A helical surface that mixes lysines and aspartates with leucines and aromatic rings poses a chemical problem: a binder must cover the nonpolar parts without stranding the charges beside them. Here the surface belongs to decarboxylase claH from Passalora fulva, and the binder is a nanobody. All structures are predicted, and every binding outcome is inferred from them, not measured.

Target: MATATTTTATESPSNSGRRQARYLCLTILGYRKPGMSEEDYRNHMVNVSAPLTKDLMVKYGVKRWTQIHNQSETKALMSQLFDPQMCNLADYDCFSQVVFENIEDYKRMKQDPWYKKHLVGDHENFADTKRSQMTIGWVEEFVRDGQVVEGFKG

Starting nanobody: EVQLVESGGGVVQPGGSLRLSCAASGFTLSNYTMYWYRQAAGIERELIATIFRGGNALYVDSVKGRFTISRDNSENTMYLQMNSLRAEDTGLYYCARDGPYDGEDLYWGQGTLVTVSS

Here is the predicted structure of the unmutated complex.
């Protein structure tokens, strides 16, 4: 949260009744299951898990769900962007990000009959759960689809 | 006053087809996630298919490709078209609606019996 308090107060002159939501993002920093190819890892997440999950996420108010797959081809592109002062390259296989307003909605999704039937434990089919990490944080957005957006300054 | 009434069950030979109906009253069906469950003798009810408010449907592997959920919003009725029926599909079929906290405390119909036997 780097927003200056002065800027926030100025840009939000209306009362506390502004209805613009502040979004959370759950990020899974994933490593593929030992012995799994990067192609099989991506294929399972995109073509098996996501089709089973995305409608459920909409049901529970998820605003955006994206995955960034760090495969050999795209990792090679880092040499074209590499700054000698920035030498610490991460080796995660995927960043999976789920954006939502309310942690309680996310918790309720995990209790849904479809979730319980099909999604509990699915990560064991593709993820190295010993290495994979999770974070949760506030979303700040400045450019979307090529347009400058005013971030959440409610 | 939420009510769900299943119908269309019966006896059919393996390989045959049946269409089950779930007539809803007391609510608008398309505003809720709806479910089909089945229960074989001596086994807990199992979820077999879900239709979301937007109309997309998901199926468990054992019925995928053979069963299709649909709904007719003008009739406030959900359907389950069951094709290529097998003996293991025998059971009591229930429709259900999400309860007050989506996915919890479901509202259930009475069930309709499907028997697949030669």
């Amino acid at each position: 949260m780097a927003t200056a308090t002065t800027t926030t107060a100025t840009e939000s002159p209306s009362n506390s009744g502004r209805r613009q939501a502040r979004y959370l993002c759950l990020t899974i920093l994933g490593y593929r299951k030992p012995g799994m190819s990067e192609e099989d890892y991506r294929n399972h997440m995109v073509n098996v898990s996501a089709p089973l999950t995305k409608d459920l996420m909409v049901k529970y108010g998820v605003k955006r769900w994206t995955q960034i797959h760090n495969q050999s081809e795209t990792k090679a592109l880092m040499s074209q962007l590499f700054d000698p002062q920035m030498c610490n390259l991460a080796d995660y296989d995927c960043f999976s990000q789920v954006v939502f307003e309310n942690i309680e909605d996310y918790k309720r999704m995990k209790q849904d009959p479809w979730y319980k039937k099909h999604l509990v434990g699915d990560h064991e089919n593709f993820a190295d759960t010993k290495r994979s990490q999770m974070t949760i944080g506030w979303v700040e957005e400045f450019v979307r689809d090529g347009q400058v957006v005013e971030g959440f300054k409610g | 006053e939420v009510q769900l009434v299943e119908s269309g069950g019966g006896v059919v030979q393996p390989g045959g087809s049946l269409r089950l109906s779930c007539a809803a009253s007391g609510f608008t069906l398309s505003n809720y996630t709806m479910y089909w469950y089945r229960q074989a003798a001596g086994i807990e009810r199992e979820l077999i298919a879900t239709i979301f408010r937007g109309g997309n449907a998901l199926y468990v592997d054992s019925v995928k490709g053979r069963f299709t959920i649909s709904r007719d919003n003008s009739e406030n009725t959900m359907y389950l078209q069951m094709n290529s029926l097998r003996a293991e599909d025998t059971g009591l079929y229930y429709c259900a609606r999400d309860g007050p906290y989506d996915g919890e405390d479901l509202y259930w119909g009475q069930g309709t019996l499907v028997t697949v036997s030669s």

Numbering is sequential along each chain, not by an antibody scheme. Each variant is made from and compared with the reference, the best design so far.

Problem: Does P100G bind better or worse than the starting reference?

Solution: Worse; predicted binding drops. Pro100 in CDR3 has no steady target contact, yet with glycine the nanobody cannot be placed reliably. Glycine's flexibility may unsettle the loop.

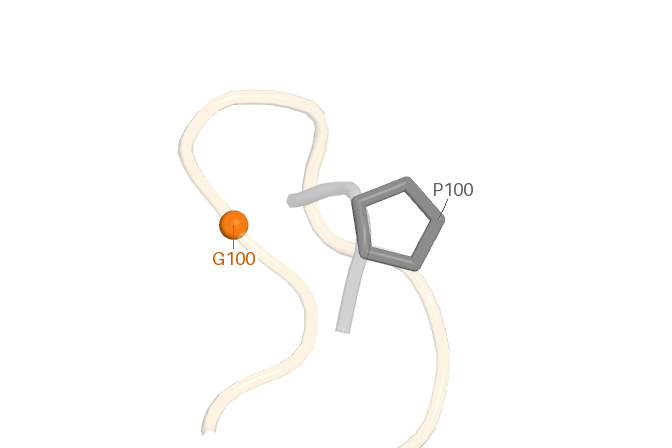
P100G, with the old binder overlaid on the new pose, old side chain gray and new orange; target residues, blue elsewhere, are too distant to draw. Only one of the repeated predictions is pictured each time, with dashes for its possible hydrogen bonds; some don't hold up in repeat predictions, and the text doesn't count them.

Problem: After D102S, does the nanobody attach better?

Solution: No, it is predicted to attach less well. Asp102 in CDR3 rests against target Lys59 and Tyr60, its backbone hydrogen-bonding to the latter. Serine yields no dependable pose, perhaps because a negative charge helps near that lysine.

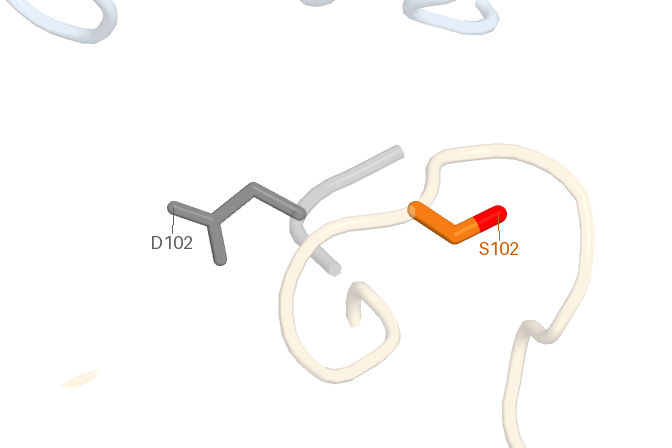
D102S, with the old binder overlaid on the new pose and no target residue in range.

Problem: Is A57T predicted to bind more strongly?

Solution: No, it appears to bind more weakly. Ala57 in CDR2 makes no lasting target contact, and the threonine variant's placement is uncertain, so contacts do not explain the loss.

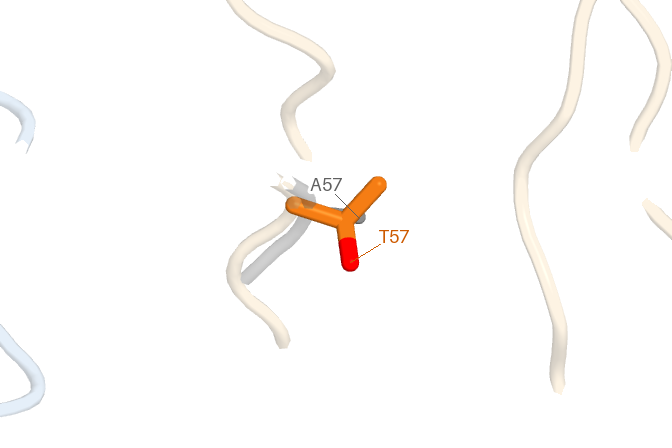
A57T, with no target residue close enough to draw.

Problem: What is the binding outcome of P100D/L106E?

Solution: A predicted reduction, with no reliable pose. Binder Leu106 lies against target Pro113, a nonpolar partner that probably suits glutamate poorly, but this variant cannot separate the two CDR3 changes.

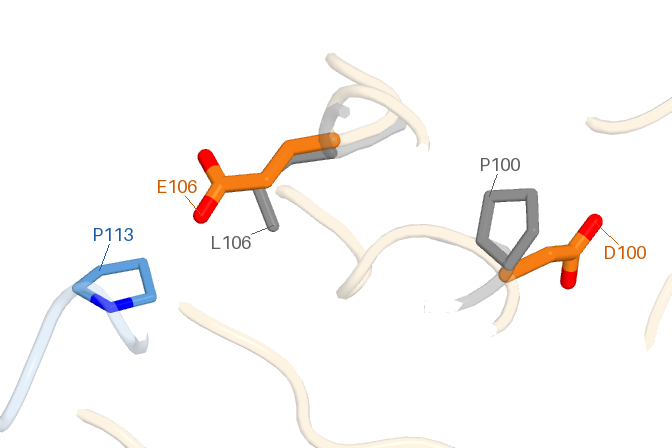
P100D/L106E, with target Pro113.

Problem: Is G54S/G103P worth keeping?

Solution: Yes, predicted binding improves, and this becomes the reference. In CDR3, Gly103 only skims the target, whereas proline settles against target Tyr60, Arg108, Gln111 and Asp112. Ser54 in CDR2 just brushes target Asp55, and binder Arg53 loses its hydrogen bond to the target's Lys59 backbone. Proline plausibly adds packing and rigidity, though neither change is tested alone.

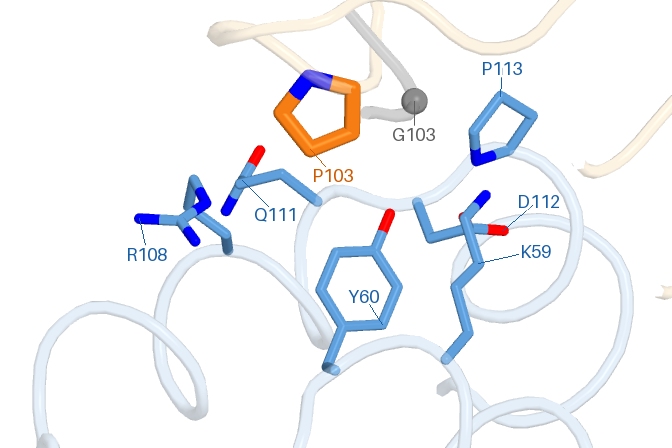
G103P, with target Lys59, Tyr60, Arg108, Gln111, Asp112 and Pro113.

Problem: Does R53K/E104P bind better or worse than the reference?

Solution: Worse; computed binding drops. Proline removes the salt bridge from CDR3's Glu104 to target Lys116, and neighbouring Pro103 loses much of its packing. Lys53 in CDR2 gives up arginine's faint touch on target Lys59. A new salt bridge from binder Asp102 to target Arg108 apparently cannot compensate.

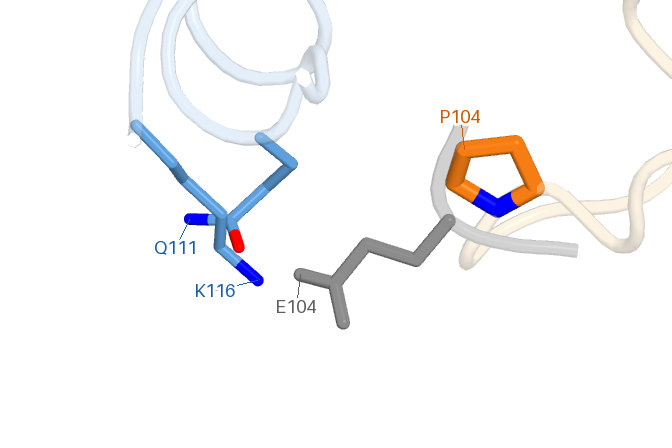
E104P, with target Gln111 and Lys116.

Problem: Does N31S make the nanobody attach better?

Solution: No, it is predicted to attach about as before, so the reference stands. Neither residue at this CDR1 position steadily meets the target. Binder Leu106 loses contact with target Pro113 at no evident cost.

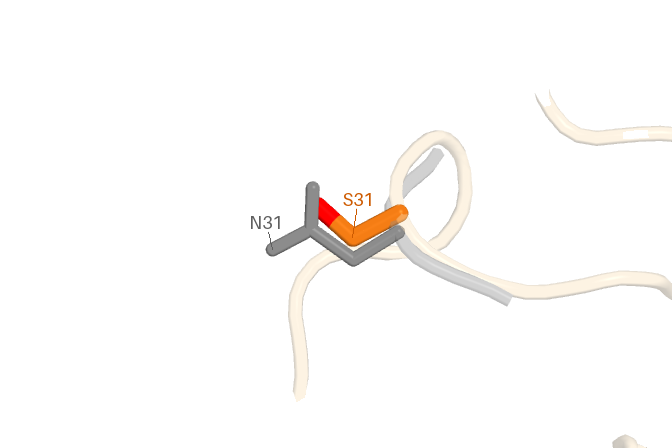
N31S, with no target residue in range.

Problem: Is T50A predicted to bind more strongly?

Solution: No, it appears weaker. Thr50 in CDR2 grazes target Trp114. Alanine sits against that ring, but framework Leu47 loses contact with target Pro113. The smaller side chain may reach the tryptophan only at the expense of nearby packing.

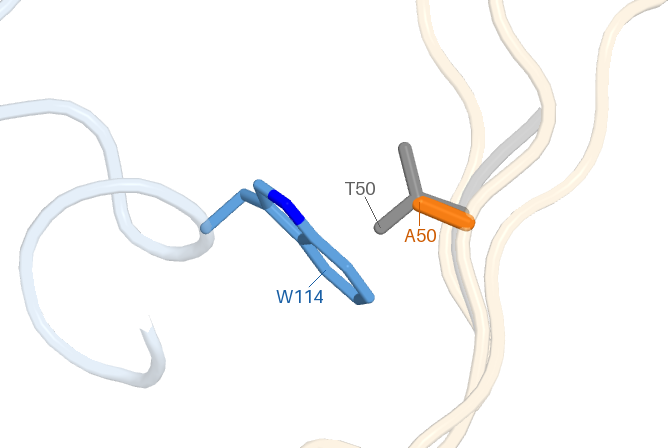
T50A, with target Trp114.

Problem: What does S54Y/E104P do to binding?

Solution: No meaningful shift is predicted, and neither change is kept. Tyr54 reaches further than serine, hydrogen-bonding to target Asp55 and lying against target Val58, while nearby CDR2 residues engage target Thr5. However, binder position 104 again loses its salt bridge, and binder Tyr35 its hydrogen bond to target Asp112. Gains and losses may cancel.

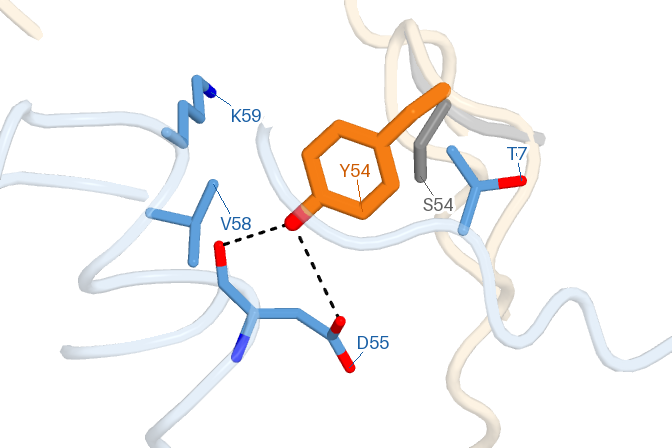
S54Y, with the old binder overlaid on the new pose, beside target Thr7, Asp55, Val58 and Lys59.

Problem: Is T33W worth adopting?

Solution: No, modelled binding declines. Thr33 in CDR1 rests on target Lys59. Tryptophan also reaches target Asp55, Leu56 and Trp114, but the pose shifts and binder Tyr35 loses its hydrogen bonds to target Lys59 and Asp112. The bulky ring seems to displace more valuable contacts than it adds.

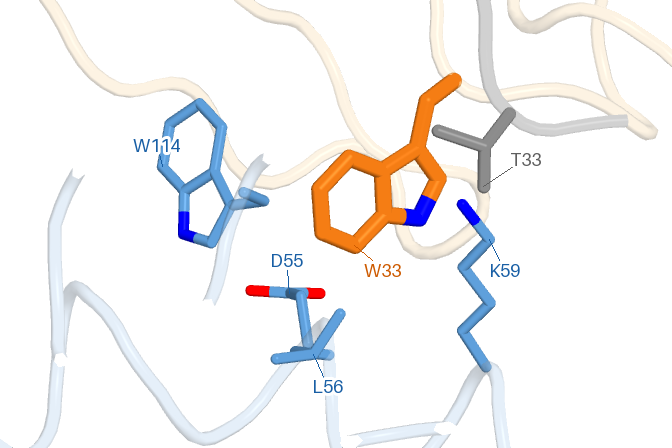
T33W, with target Asp55, Leu56, Lys59 and Trp114.

Problem: Does T50L bind better or worse than the reference?

Solution: Better; predicted binding improves, and Leu50 joins the reference. Where threonine hardly reaches target Trp114, leucine fits against it with no contacts lost elsewhere. Its longer nonpolar side chain probably spans the gap without the adjustment that alanine requires.

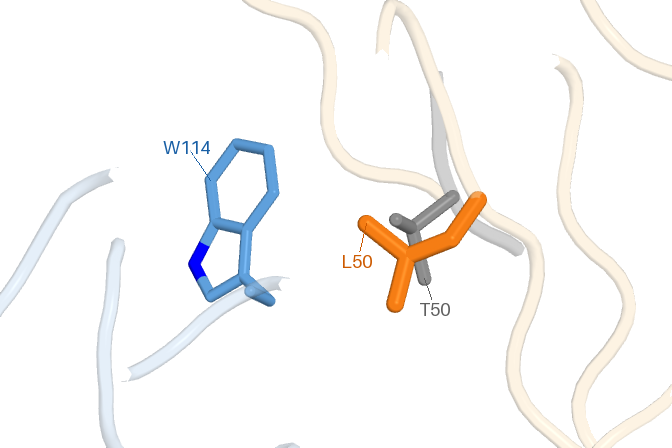
T50L, with target Trp114.

Problem: After L50Y, does the nanobody attach better?

Solution: No, it is expected to attach less well. Tyrosine keeps the contact with target Trp114, reaches target Leu56 and hydrogen-bonds to target Lys59 and Asp112. Binder Tyr35, however, loses its own bond to Asp112, suggesting that the larger, polar ring competes with an established partner.

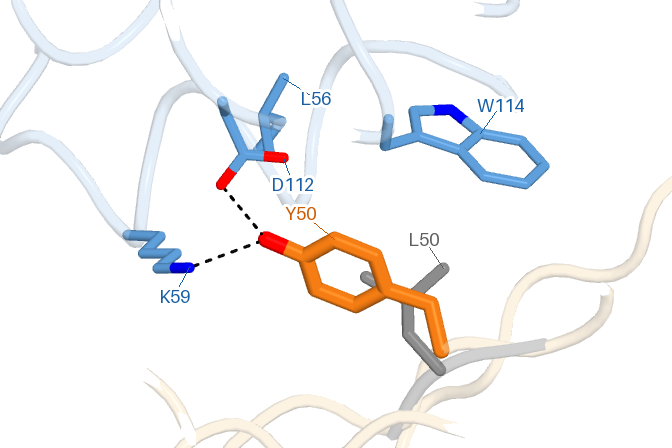
L50Y, with target Leu56, Lys59, Asp112 and Trp114.

Problem: Is P103G/E104D predicted to bind more strongly?

Solution: No, it appears to bind more weakly. Asp104 preserves the salt bridge to target Lys116 but not glutamate's packing, while Gly103 forfeits proline's contacts and merely grazes target Pro113. Binder Tyr35 also loses its bond to target Asp112. Charge pairing alone seems insufficient for this stretch of CDR3.

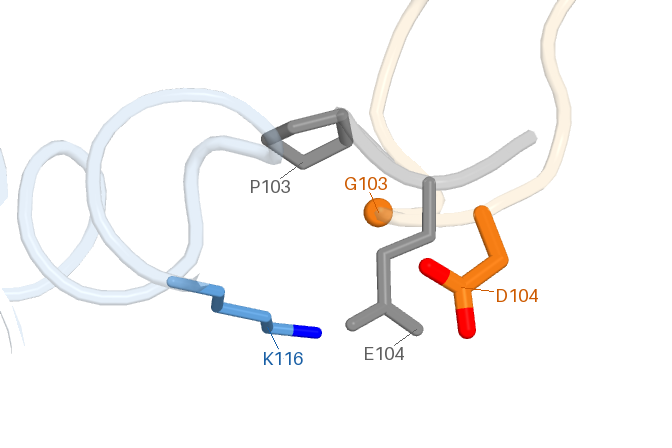
P103G/E104D, with the old binder overlaid on the new pose, beside target Lys116.

Problem: What is the binding outcome of P100D alone?

Solution: A predicted improvement, which is carried forward. Neither residue steadily touches the target, but neighbouring Tyr101 now leans on target Arg108. Aspartate may let the loop adjust without glycine's looseness. This casts suspicion on L106E in the earlier pair, although the reference has since changed.

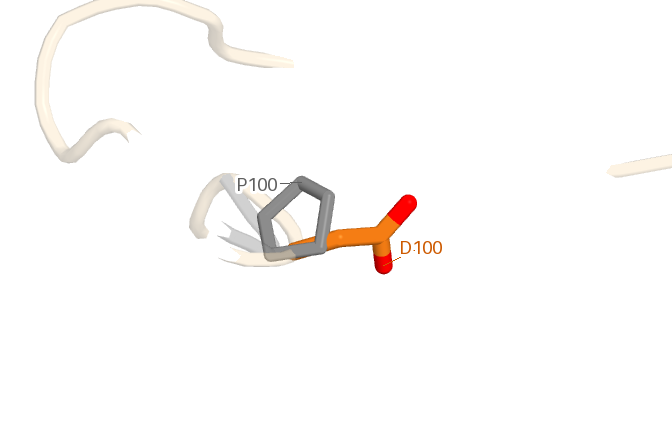
P100D, with no target residue close enough to draw.

Problem: Is Y59L/P103Y worth keeping?

Solution: No, predicted binding declines sharply. Binder position 59 in CDR2 only brushes target Trp114 either way. Tyr103 trades proline's contacts with target Tyr60 and Arg108 for target Pro113, while binder Thr33 loses target Lys59 and binder Tyr35 loses target Asp112 and Pro113. The large ring may disturb CDR1's seating, but either change could be responsible.

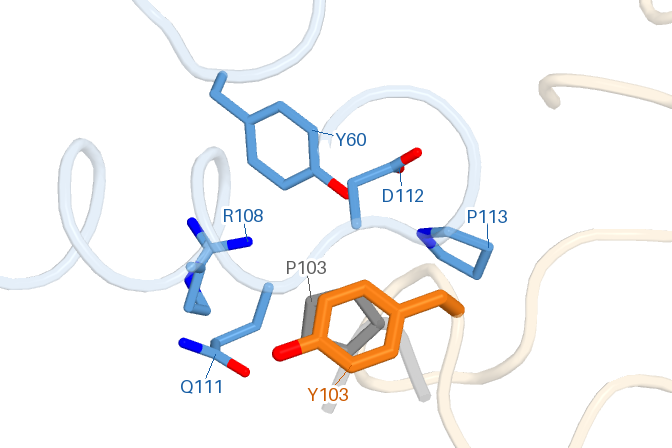
P103Y, with target Tyr60, Arg108, Gln111, Asp112 and Pro113.

The best design overall carries T50L/G54S/P100D/G103P. It is predicted to bind far better than the start, with a confidently modelled interface.

Final nanobody: EVQLVESGGGVVQPGGSLRLSCAASGFTLSNYTMYWYRQAAGIERELIALIFRSGNALYVDSVKGRFTISRDNSENTMYLQMNSLRAEDTGLYYCARDGDYDPEDLYWGQGTLVTVSS

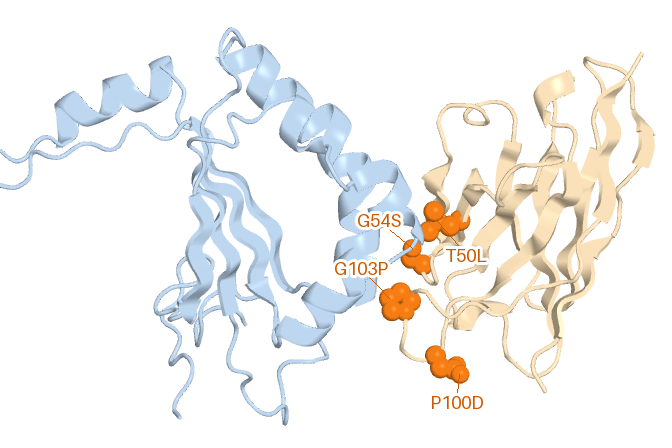
The final complex, target pale blue and binder pale orange, with side chains that differ from the start as orange spheres.

The predictions favor a binder that covers target Pro113 and Trp114 with nonpolar side chains, here Leu47, Leu50 and Leu58. At position 50, leucine does better than smaller residues or tyrosine. Target Lys59 is held by binder Thr33 and Phe52 and a salt bridge from Asp98, with binder Tyr35 hydrogen-bonding to both that lysine and target Asp112. Binder Asn56 supplies a polar partner for target Asp55.

In CDR3, the favored combination is aspartate at 100 and 102, Tyr101 against target Arg108, a compact proline at 103, and Glu104 paired with target Lys116. The predictions argue against glycine at binder position 100, serine at 102 and threonine at 57, and against large aromatic rings at 33, 50 and possibly 103, where new contacts come with the loss of Tyr35's hydrogen bonding to target Asp112.